# Fitting a minibinder to a Streptomyces SbtR-like protein

The surface this binder covers is mostly helical, with valines and aromatic rings set among polar residues and arginines, and proline-containing loops alongside. It belongs to a Streptomyces transcriptional regulator with an SbtR-like C-terminal domain.

The target sequence: MRGVPARRVRSRAAGSGAPGSAGSGRGALPARKSSPTWVTDAHEQATATEDPWQALSGFFEQMLTTQAHNRAVVESYAARGGPTSSCAQRCYSFIDELRTRCMDAGLLRPDVTTDDLVLLSGSLSQAVLTAGESHPGQWRRLLRISLDGLSSRNTEPLPEPAVGEEQFLTVR

The starting 70-residue minibinder: DDERIAEHLAALAERDPDMSEDVLYAFMNVRQGEGPLTEEFADRFEDAESDEELDAVVDEFIEAAIEELR

Backbone model:
């Protein structure tokens, strides 16, 4: 229960005041348009969470729990061409911040990028839809497997170069 | 129910995809008892007894959500 049904929490008009990393401008959180309430609440909760790993994993879990609770309408909306990819863009800077905290604490394998985590979040979102009502909560297994794989205890290098500037350098 | 609501929201996306997605999230908030539109719309979504009545509620909700988000 996030309290009163007013949209007071996210300071919608002032949401751009805190995130200093303007990056590429595509990750702009809308002072002009609302973020979904669950995104704003998840970010505040993650920011308040002292353990960086719990902050990262909790953000992913809350995102997926929200999608699981609204699976039917989200699935139907997406099947009709409704865009859901902007959620990943709205979360990019949050995920980057959480990744950085884990890296600084030595908890995350050093070869994982923010783009990797964004792609992973999209894949996990698809698992929520695939499991459906027949197997509610199966996505939790995949989330745990993924988090275990992200741990810094894993030392074997990842295959393939990360998606990044090297990948977008000229293929011209 | 959810399929029908999704039809209305997806139709909005053809003209304004960002607004359509924001309205989807506003709808999800109302179902969780959150947001400024809950008092007016939560019971109306539950109480709709026909497809025609649901369509009218959804259309009114979309208008109200767009106004709230602008």
């Amino acid at each position: 229960m996030r309290g009163v049904p007013a949209r007071r929490v996210r300071s919608r008009a002032a949401g751009s005041g805190a995130p200093g990393s303007a990056g590429s401008g595509r990750g702009a959180l809308p002072a002009r348009k609302s973020s979904p309430t669950w995104v704003t609440d998840a970010h505040e909760q993650a920011t308040a969470t002292e353990d960086p790993w719990q902050a990262l994993s909790g953000f992913f879990e809350q995102m997926l729990t929200t999608q699981a609770h609204n699976r039917a309408v989200v699935e139907s909306y997406a099947a009709r061409g409704g865009p859901t990819s902007s959620c990943a863009q709205r979360c990019y800077s949050f995920i980057d911040e959480l990744r950085t905290r884990c890296m600084d604490a030595g908890l995350l394998r050093p070869d994982v990028t923010t783009d990797d985590l964004v792609l992973l979040s999209g894949s996990l979102s698809q698992a929520v839809l695939t499991a459906g009502e027949s197997h509610p909560g199966q996505w939790r297994r995949l989330l745990r497997i993924s988090l275990d794989g992200l741990s810094s205890r894993n030392t074997e290098p990842l295959p393939e170069p990360a998606v990044g500037e090297e990948q977008f350098l000229t293929v011209r | 129910d959810d399929e029908r609501i999704a039809e209305h929201l997806a139709a909005l996306a053809e003209r304004d995809p960002d607004m359509s997605e924001d309205v989807l999230y506003a709808f999800m908030n109302v179902r969780q008892g959150e947001g400024p539109l809950t008092e007016e719309f939560a019971d109306r979504f539950e109480d709709a007894e026909s497809d025609e009545e649901l369509d009218a509620v959804v259309d009114e909700f979309i208008e109200a959500a767009i106004e709230e988000l602008r």

All structures and binding outcomes here are computed predictions, not measurements. Each trial alters the template, meaning the best design so far.

1. D18K/F27M/R31Y. The binder's Phe27 rests on target Val73 from helix 2, while Arg31 grazes that valine and loop residue Asp18 grazes target Arg90. Relative to the template, the changes seem to strongly disfavor predicted complex formation. No reliable binding arrangement emerges. Losing the ring, or putting lysine near an arginine, may be responsible.

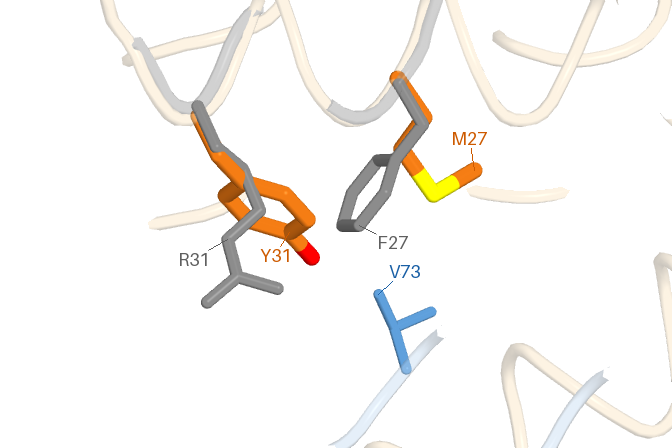
R31Y and F27M overlaid on the template's pose near target Val73, with old side chains gray, new ones orange and target residues blue. Only one of the repeated predictions is pictured each time, with dashes for its possible hydrogen bonds; the text counts only contacts that most of the models share.

2. S20D/E21L. Early in binder helix 2, Ser20 and the backbone of Glu21 hydrogen-bond to target Tyr77. Glu21 also meets the target's Pro83 and Thr84 and bonds to its Ser86. Where these changes are made, predicted affinity drops sharply. The binder's position becomes uncertain, perhaps because a charged aspartate fits poorly beside the tyrosine ring.

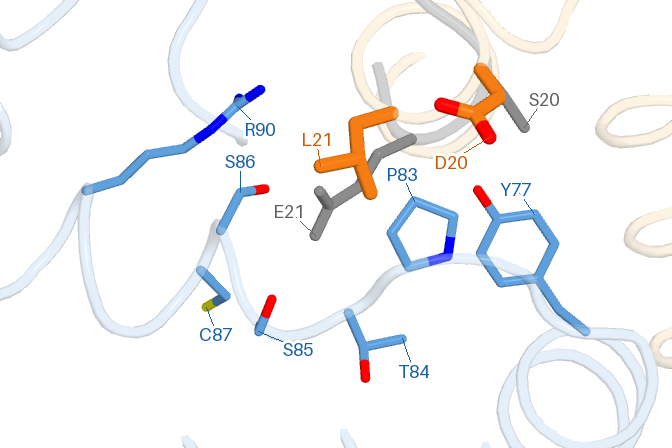
E21L and S20D overlaid on the template's pose near target Tyr77, Pro83 and Ser86.

3. L9H/E34A. Leu9 in binder helix 1 lies against target Tyr77, and binder loop residue Glu34 sits near the like charge of target Asp41. Per the model, this pair probably lowers affinity greatly. No dependable complex forms. Removing a repulsion should help, so the more polar histidine is the likelier culprit.

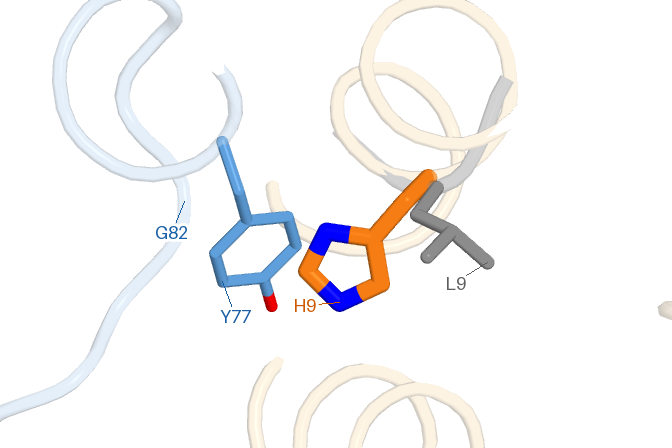
L9H overlaid on the template's pose beside target Tyr77 and Gly82.

4. L9E/A10V/E21Y. The binder's Leu9 and Ala10 touch target Tyr77 and Arg80 respectively, and its Glu21 reaches target Tyr77, Pro83, Thr84 and Ser86. The binder carrying these changes is predicted to bind far less well than the template. Its placement is unreliable, possibly from burying a charge or crowding the interface.

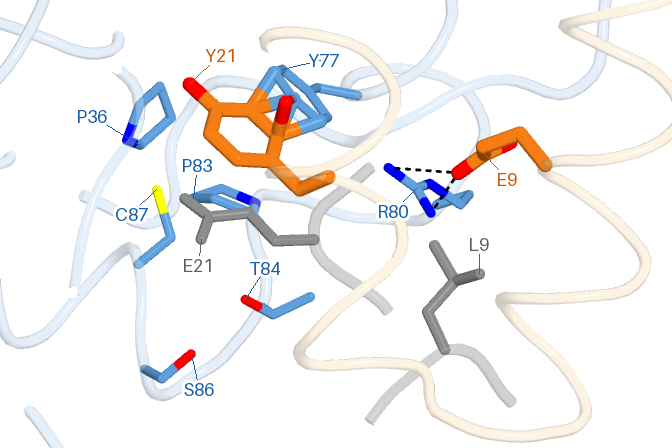
E21Y and L9E with target Tyr77, Arg80 and Pro83.

5. M28P/N29T/G35L. On binder helix 2, Met28 nestles against target Thr66, Asn70 and Val74, and Asn29 hydrogen-bonds to target Thr37. The binder's loop Gly35 has no stable partner. Compared with the template, the changes appear to disfavor binding in the model. The binder shifts: Pro28 misses target Val74, Thr29 loses the bond, and Leu35 meets target Thr37. Proline may distort the middle of the helix.

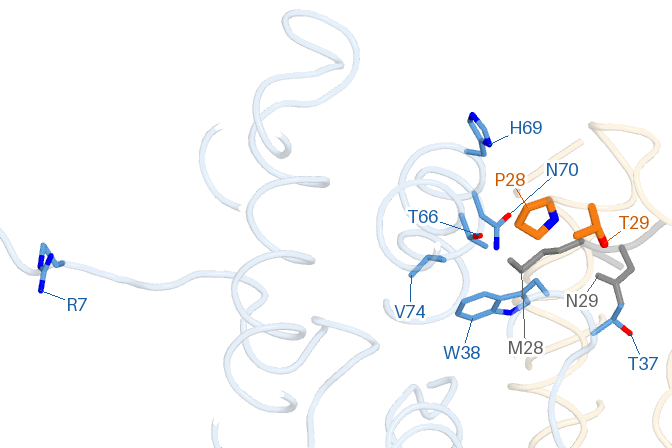
M28P and N29T with target Thr37, Thr66, Asn70 and Val74.

6. E7D/A13Q/E21R. In binder helix 1, Glu7 leans on target Arg80, and Ala13 brushes target Tyr77, Gly82 and Pro83, beside the patch held by binder Glu21. With these changes, computed affinity falls steeply. No clear docking results. Arginine reverses a charge on an arginine-bearing surface, which could cause repulsion.

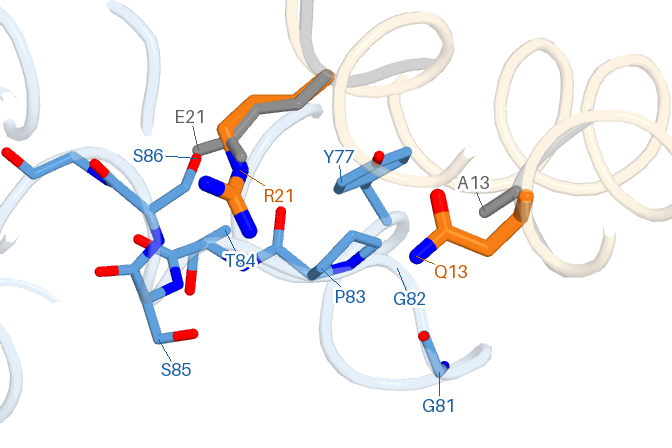
E21R and A13Q overlaid on the template's pose near target Tyr77, Pro83 and Ser86.

7. M19L. Met19, in binder helix 2, has no lasting target contact. The model suggests that leucine leaves affinity about the same, so the template stays. Leu19 only skims target Arg32, and a conservative swap at the rim probably matters little.

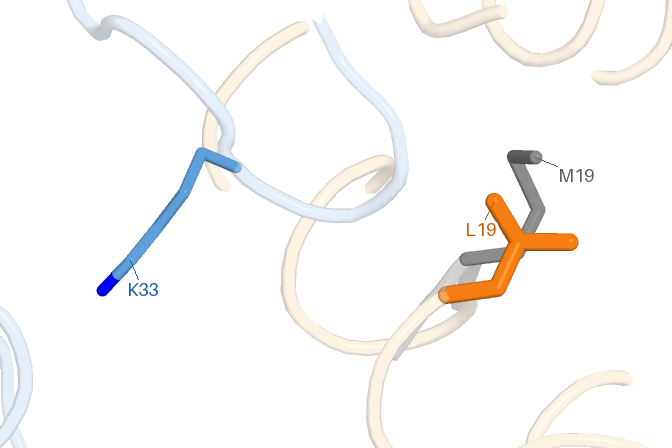
M19L with target Lys33.

8. P17V/M28Y/G33L. In the binder's loops, Pro17 grazes target Tyr77 and Pro83, and Gly33 has no regular partner. Binder Met28 sits against target Thr66, Asn70 and Val74. This variant greatly underperforms the template in predicted binding. It finds no convincing placement, perhaps because a rigid ring cannot fit where flexible methionine does.

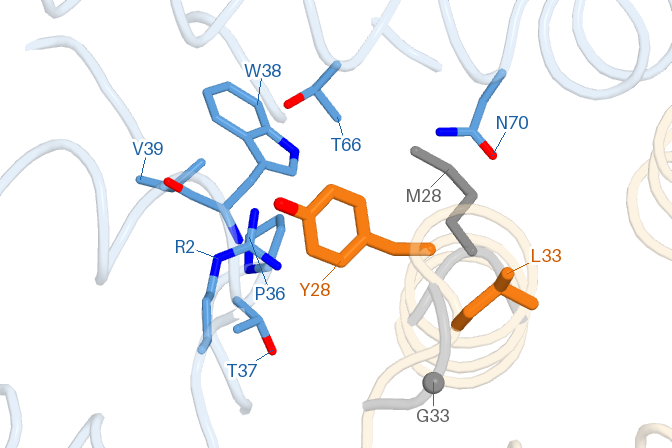
M28Y and G33L overlaid on the template's pose near target Trp38, Thr66 and Asn70.

9. E3H/A10W. On binder helix 1, Glu3 lightly touches target Ser76 and Arg80, and Ala10 sits against that arginine. Relative to the template, the pair seems to weigh heavily against complex formation in the model. The binding geometry is unresolved. Tryptophan may be too large for the alanine's space.

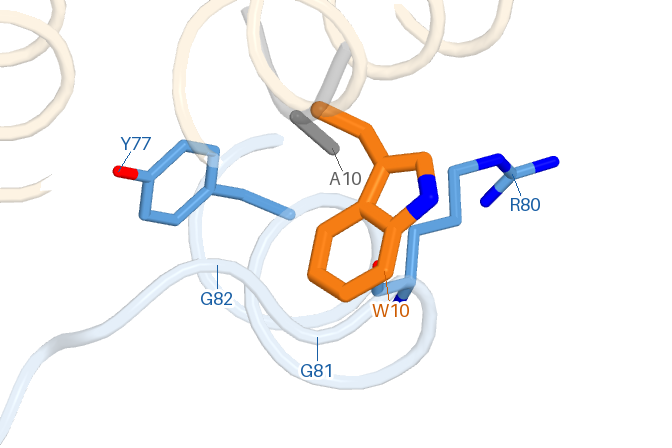
A10W overlaid on the template's pose beside target Tyr77 and Arg80.

10. N29D/Q32T/P36Y. The binder's Asn29 bonds to target Thr37, its Gln32 grazes target Asn70, and its Pro36, in helix 3, has no stable contact. Where these changes are made, predicted affinity climbs, and this becomes the template. Asp29 meets target Pro36 and hydrogen-bonds to the backbone of target Thr37 and Trp38. Binder Tyr25 and Met28 now engage that tryptophan, Tyr36 reaches target Arg12, and Thr32 stays marginal. A carboxylate suits exposed backbone NH groups, which may explain the gain, though no change is tested alone.

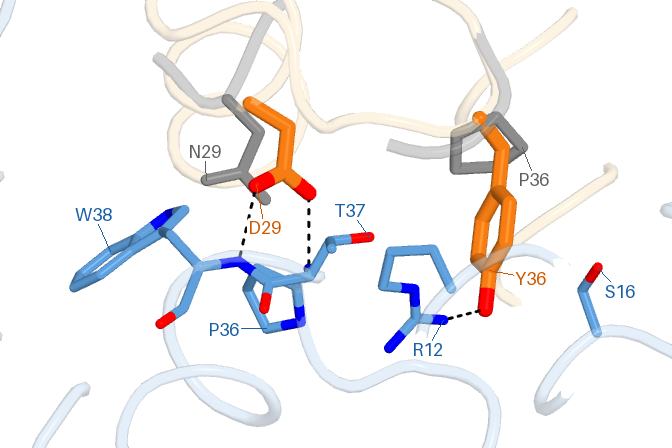
N29D and P36Y with target Arg12, Thr37 and Trp38, the old binder overlaid on the new pose.

11. E7Q/P17L/E21K. Binder Glu7 rests on target Arg80. The binder's Pro17 skims target Tyr77 and Pro83, while its Glu21 contacts both, plus target Thr84 and Ser86. Per the model, the changes probably cut affinity severely. No trustworthy complex appears. Removing two acids and adding lysine may suit the nearby arginines poorly.

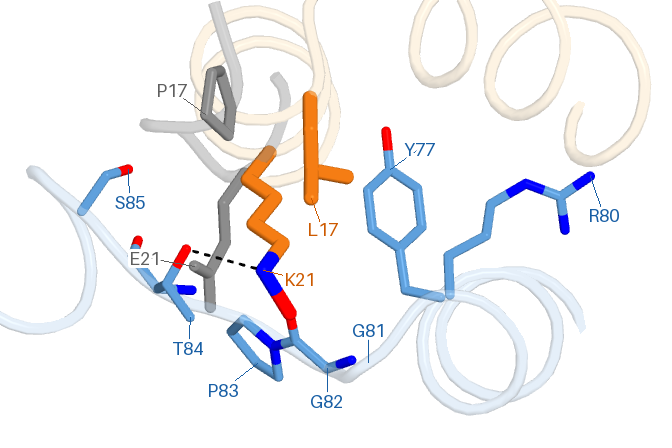
E21K and P17L with target Tyr77, Arg80 and Pro83.

12. I5P/D29A/E68K. The binder's Ile5 brushes target Val73, its Asp29 grips the target backbone at Thr37 and Trp38, and its Glu68, in helix 4, grazes target Lys33. This binder is expected to bind much more weakly than the template. Its position is undetermined. A disrupted helix 1, lost hydrogen bonds and repulsion between lysines are all plausible causes.

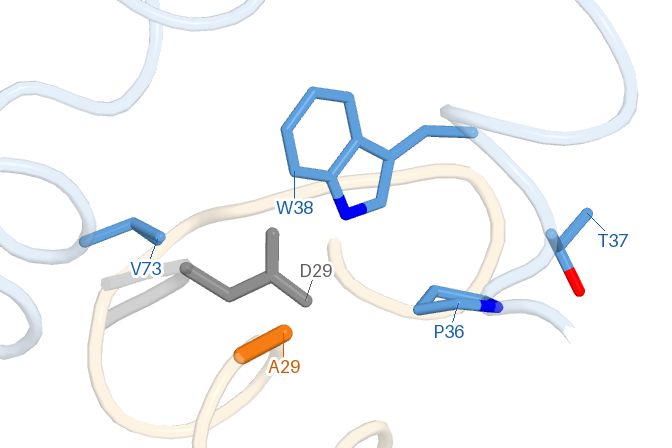
D29A with target Pro36, Thr37 and Trp38.

13. S20A/E21P. Binder Ser20 and Glu21 both bond to target Tyr77, and Glu21 also holds target Pro83, Thr84 and Ser86. Against the template, the pair seems to favor predicted complex formation, and it is carried forward. Ala20 lies against target Tyr77, and Pro21 against target Pro83 and Ser86, while binder Asp18 and Met19 gain contact with target Arg32. The glutamate's hydrogen bonds are evidently dispensable here. Proline may steady the start of the helix and fit where leucine, tyrosine, arginine and lysine are too long.

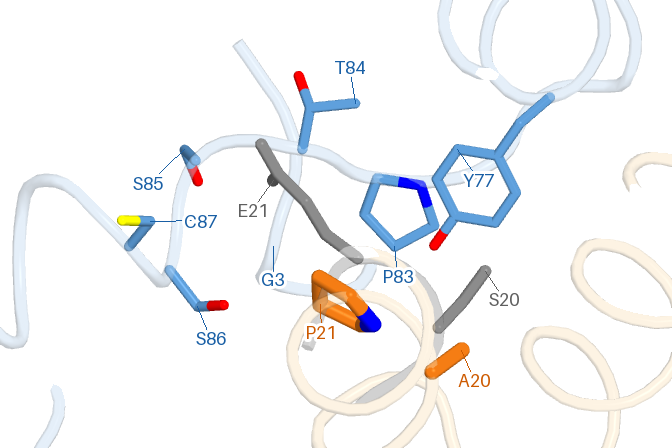
E21P and S20A with target Tyr77, Pro83 and Ser86.

14. E40R. Glu40, in binder helix 3, makes no sustained target contact. With arginine there, computed affinity rises, giving a new template. Arg40 also lacks a partner, and binder Pro21, Asp22 and Tyr25 lose contacts with target Ser86 or Thr84. The contacts do not explain the gain.

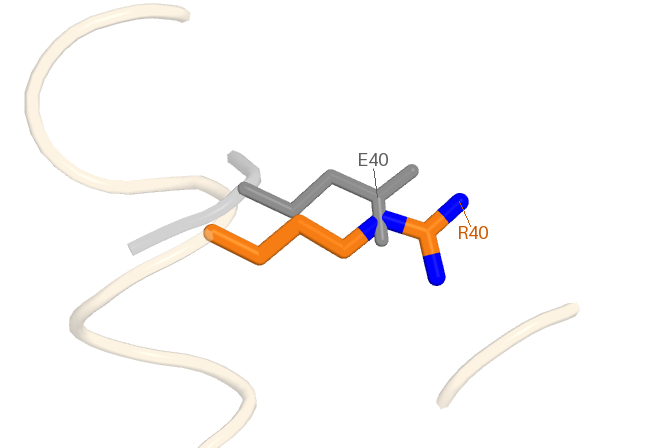
E40R, with no target residue close enough to draw.

15. Y25S/R31L. On binder helix 2, Tyr25 lies against target Trp38 and Cys87 and hydrogen-bonds to target Gln67 and Trp38. Binder Arg31 skims target His69 and Asn70. The model indicates a probable large loss of affinity. The binder has no reliable placement, most likely because serine cannot fill the ring's space.

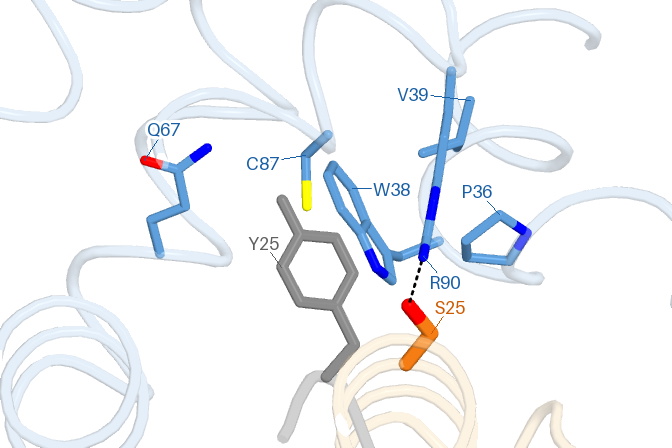
Y25S with target Trp38, Gln67 and Cys87.

16. E68A. Near the binder's C-terminus, Glu68 makes a backbone hydrogen bond to target Ser34. The alanine variant falls far short of the template in predicted binding. That bond survives, but binder Tyr25 loses its bond to target Trp38, and binder Glu34 approaches the like-charged target Asp41. The glutamate may help position the binder indirectly.

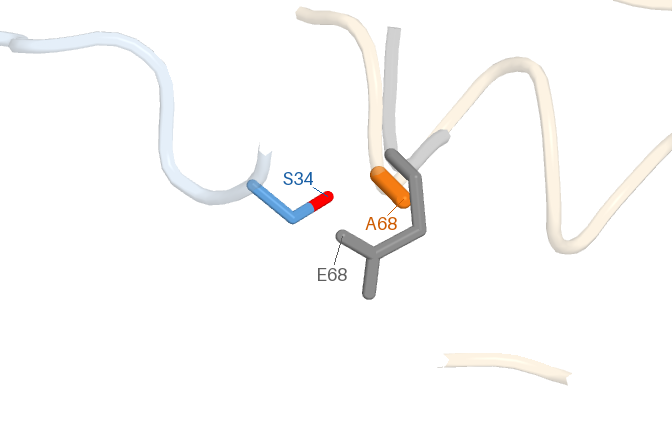
E68A with target Ser34.

The best design carries S20A/E21P/N29D/Q32T/P36Y/E40R, from trials 10, 13 and 14. Its interface is confidently modelled, and it is predicted to bind far better than the starting design.

Its sequence: DDERIAEHLAALAERDPDMAPDVLYAFMDVRTGEGYLTERFADRFEDAESDEELDAVVDEFIEAAIEELR

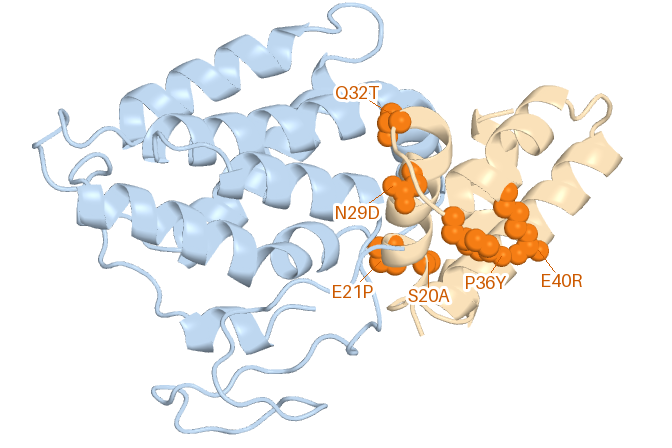
The final complex, target pale blue and binder pale orange, with changed side chains as orange spheres.

The predictions favor nonpolar binder side chains over target Val73 and Tyr77, supplied by Leu9, Leu24 and Phe27, and a small Ala10 beside target Arg80. Around target Trp38, they favor the binder's aromatic Tyr25, flexible Met28 and hydrogen-bond-accepting Asp29. Compact Ala20 and Pro21 suit the start of helix 2, where binder Asp22 pairs with target Arg32 and Arg90. These preferences are inferred from contacts and combined changes, whereas single changes support the binder's Arg40 and Glu68. The predictions argue against bulk at binder positions 10 and 21, polar replacements for Leu9, shrinking Tyr25, and proline or tyrosine in place of Met28.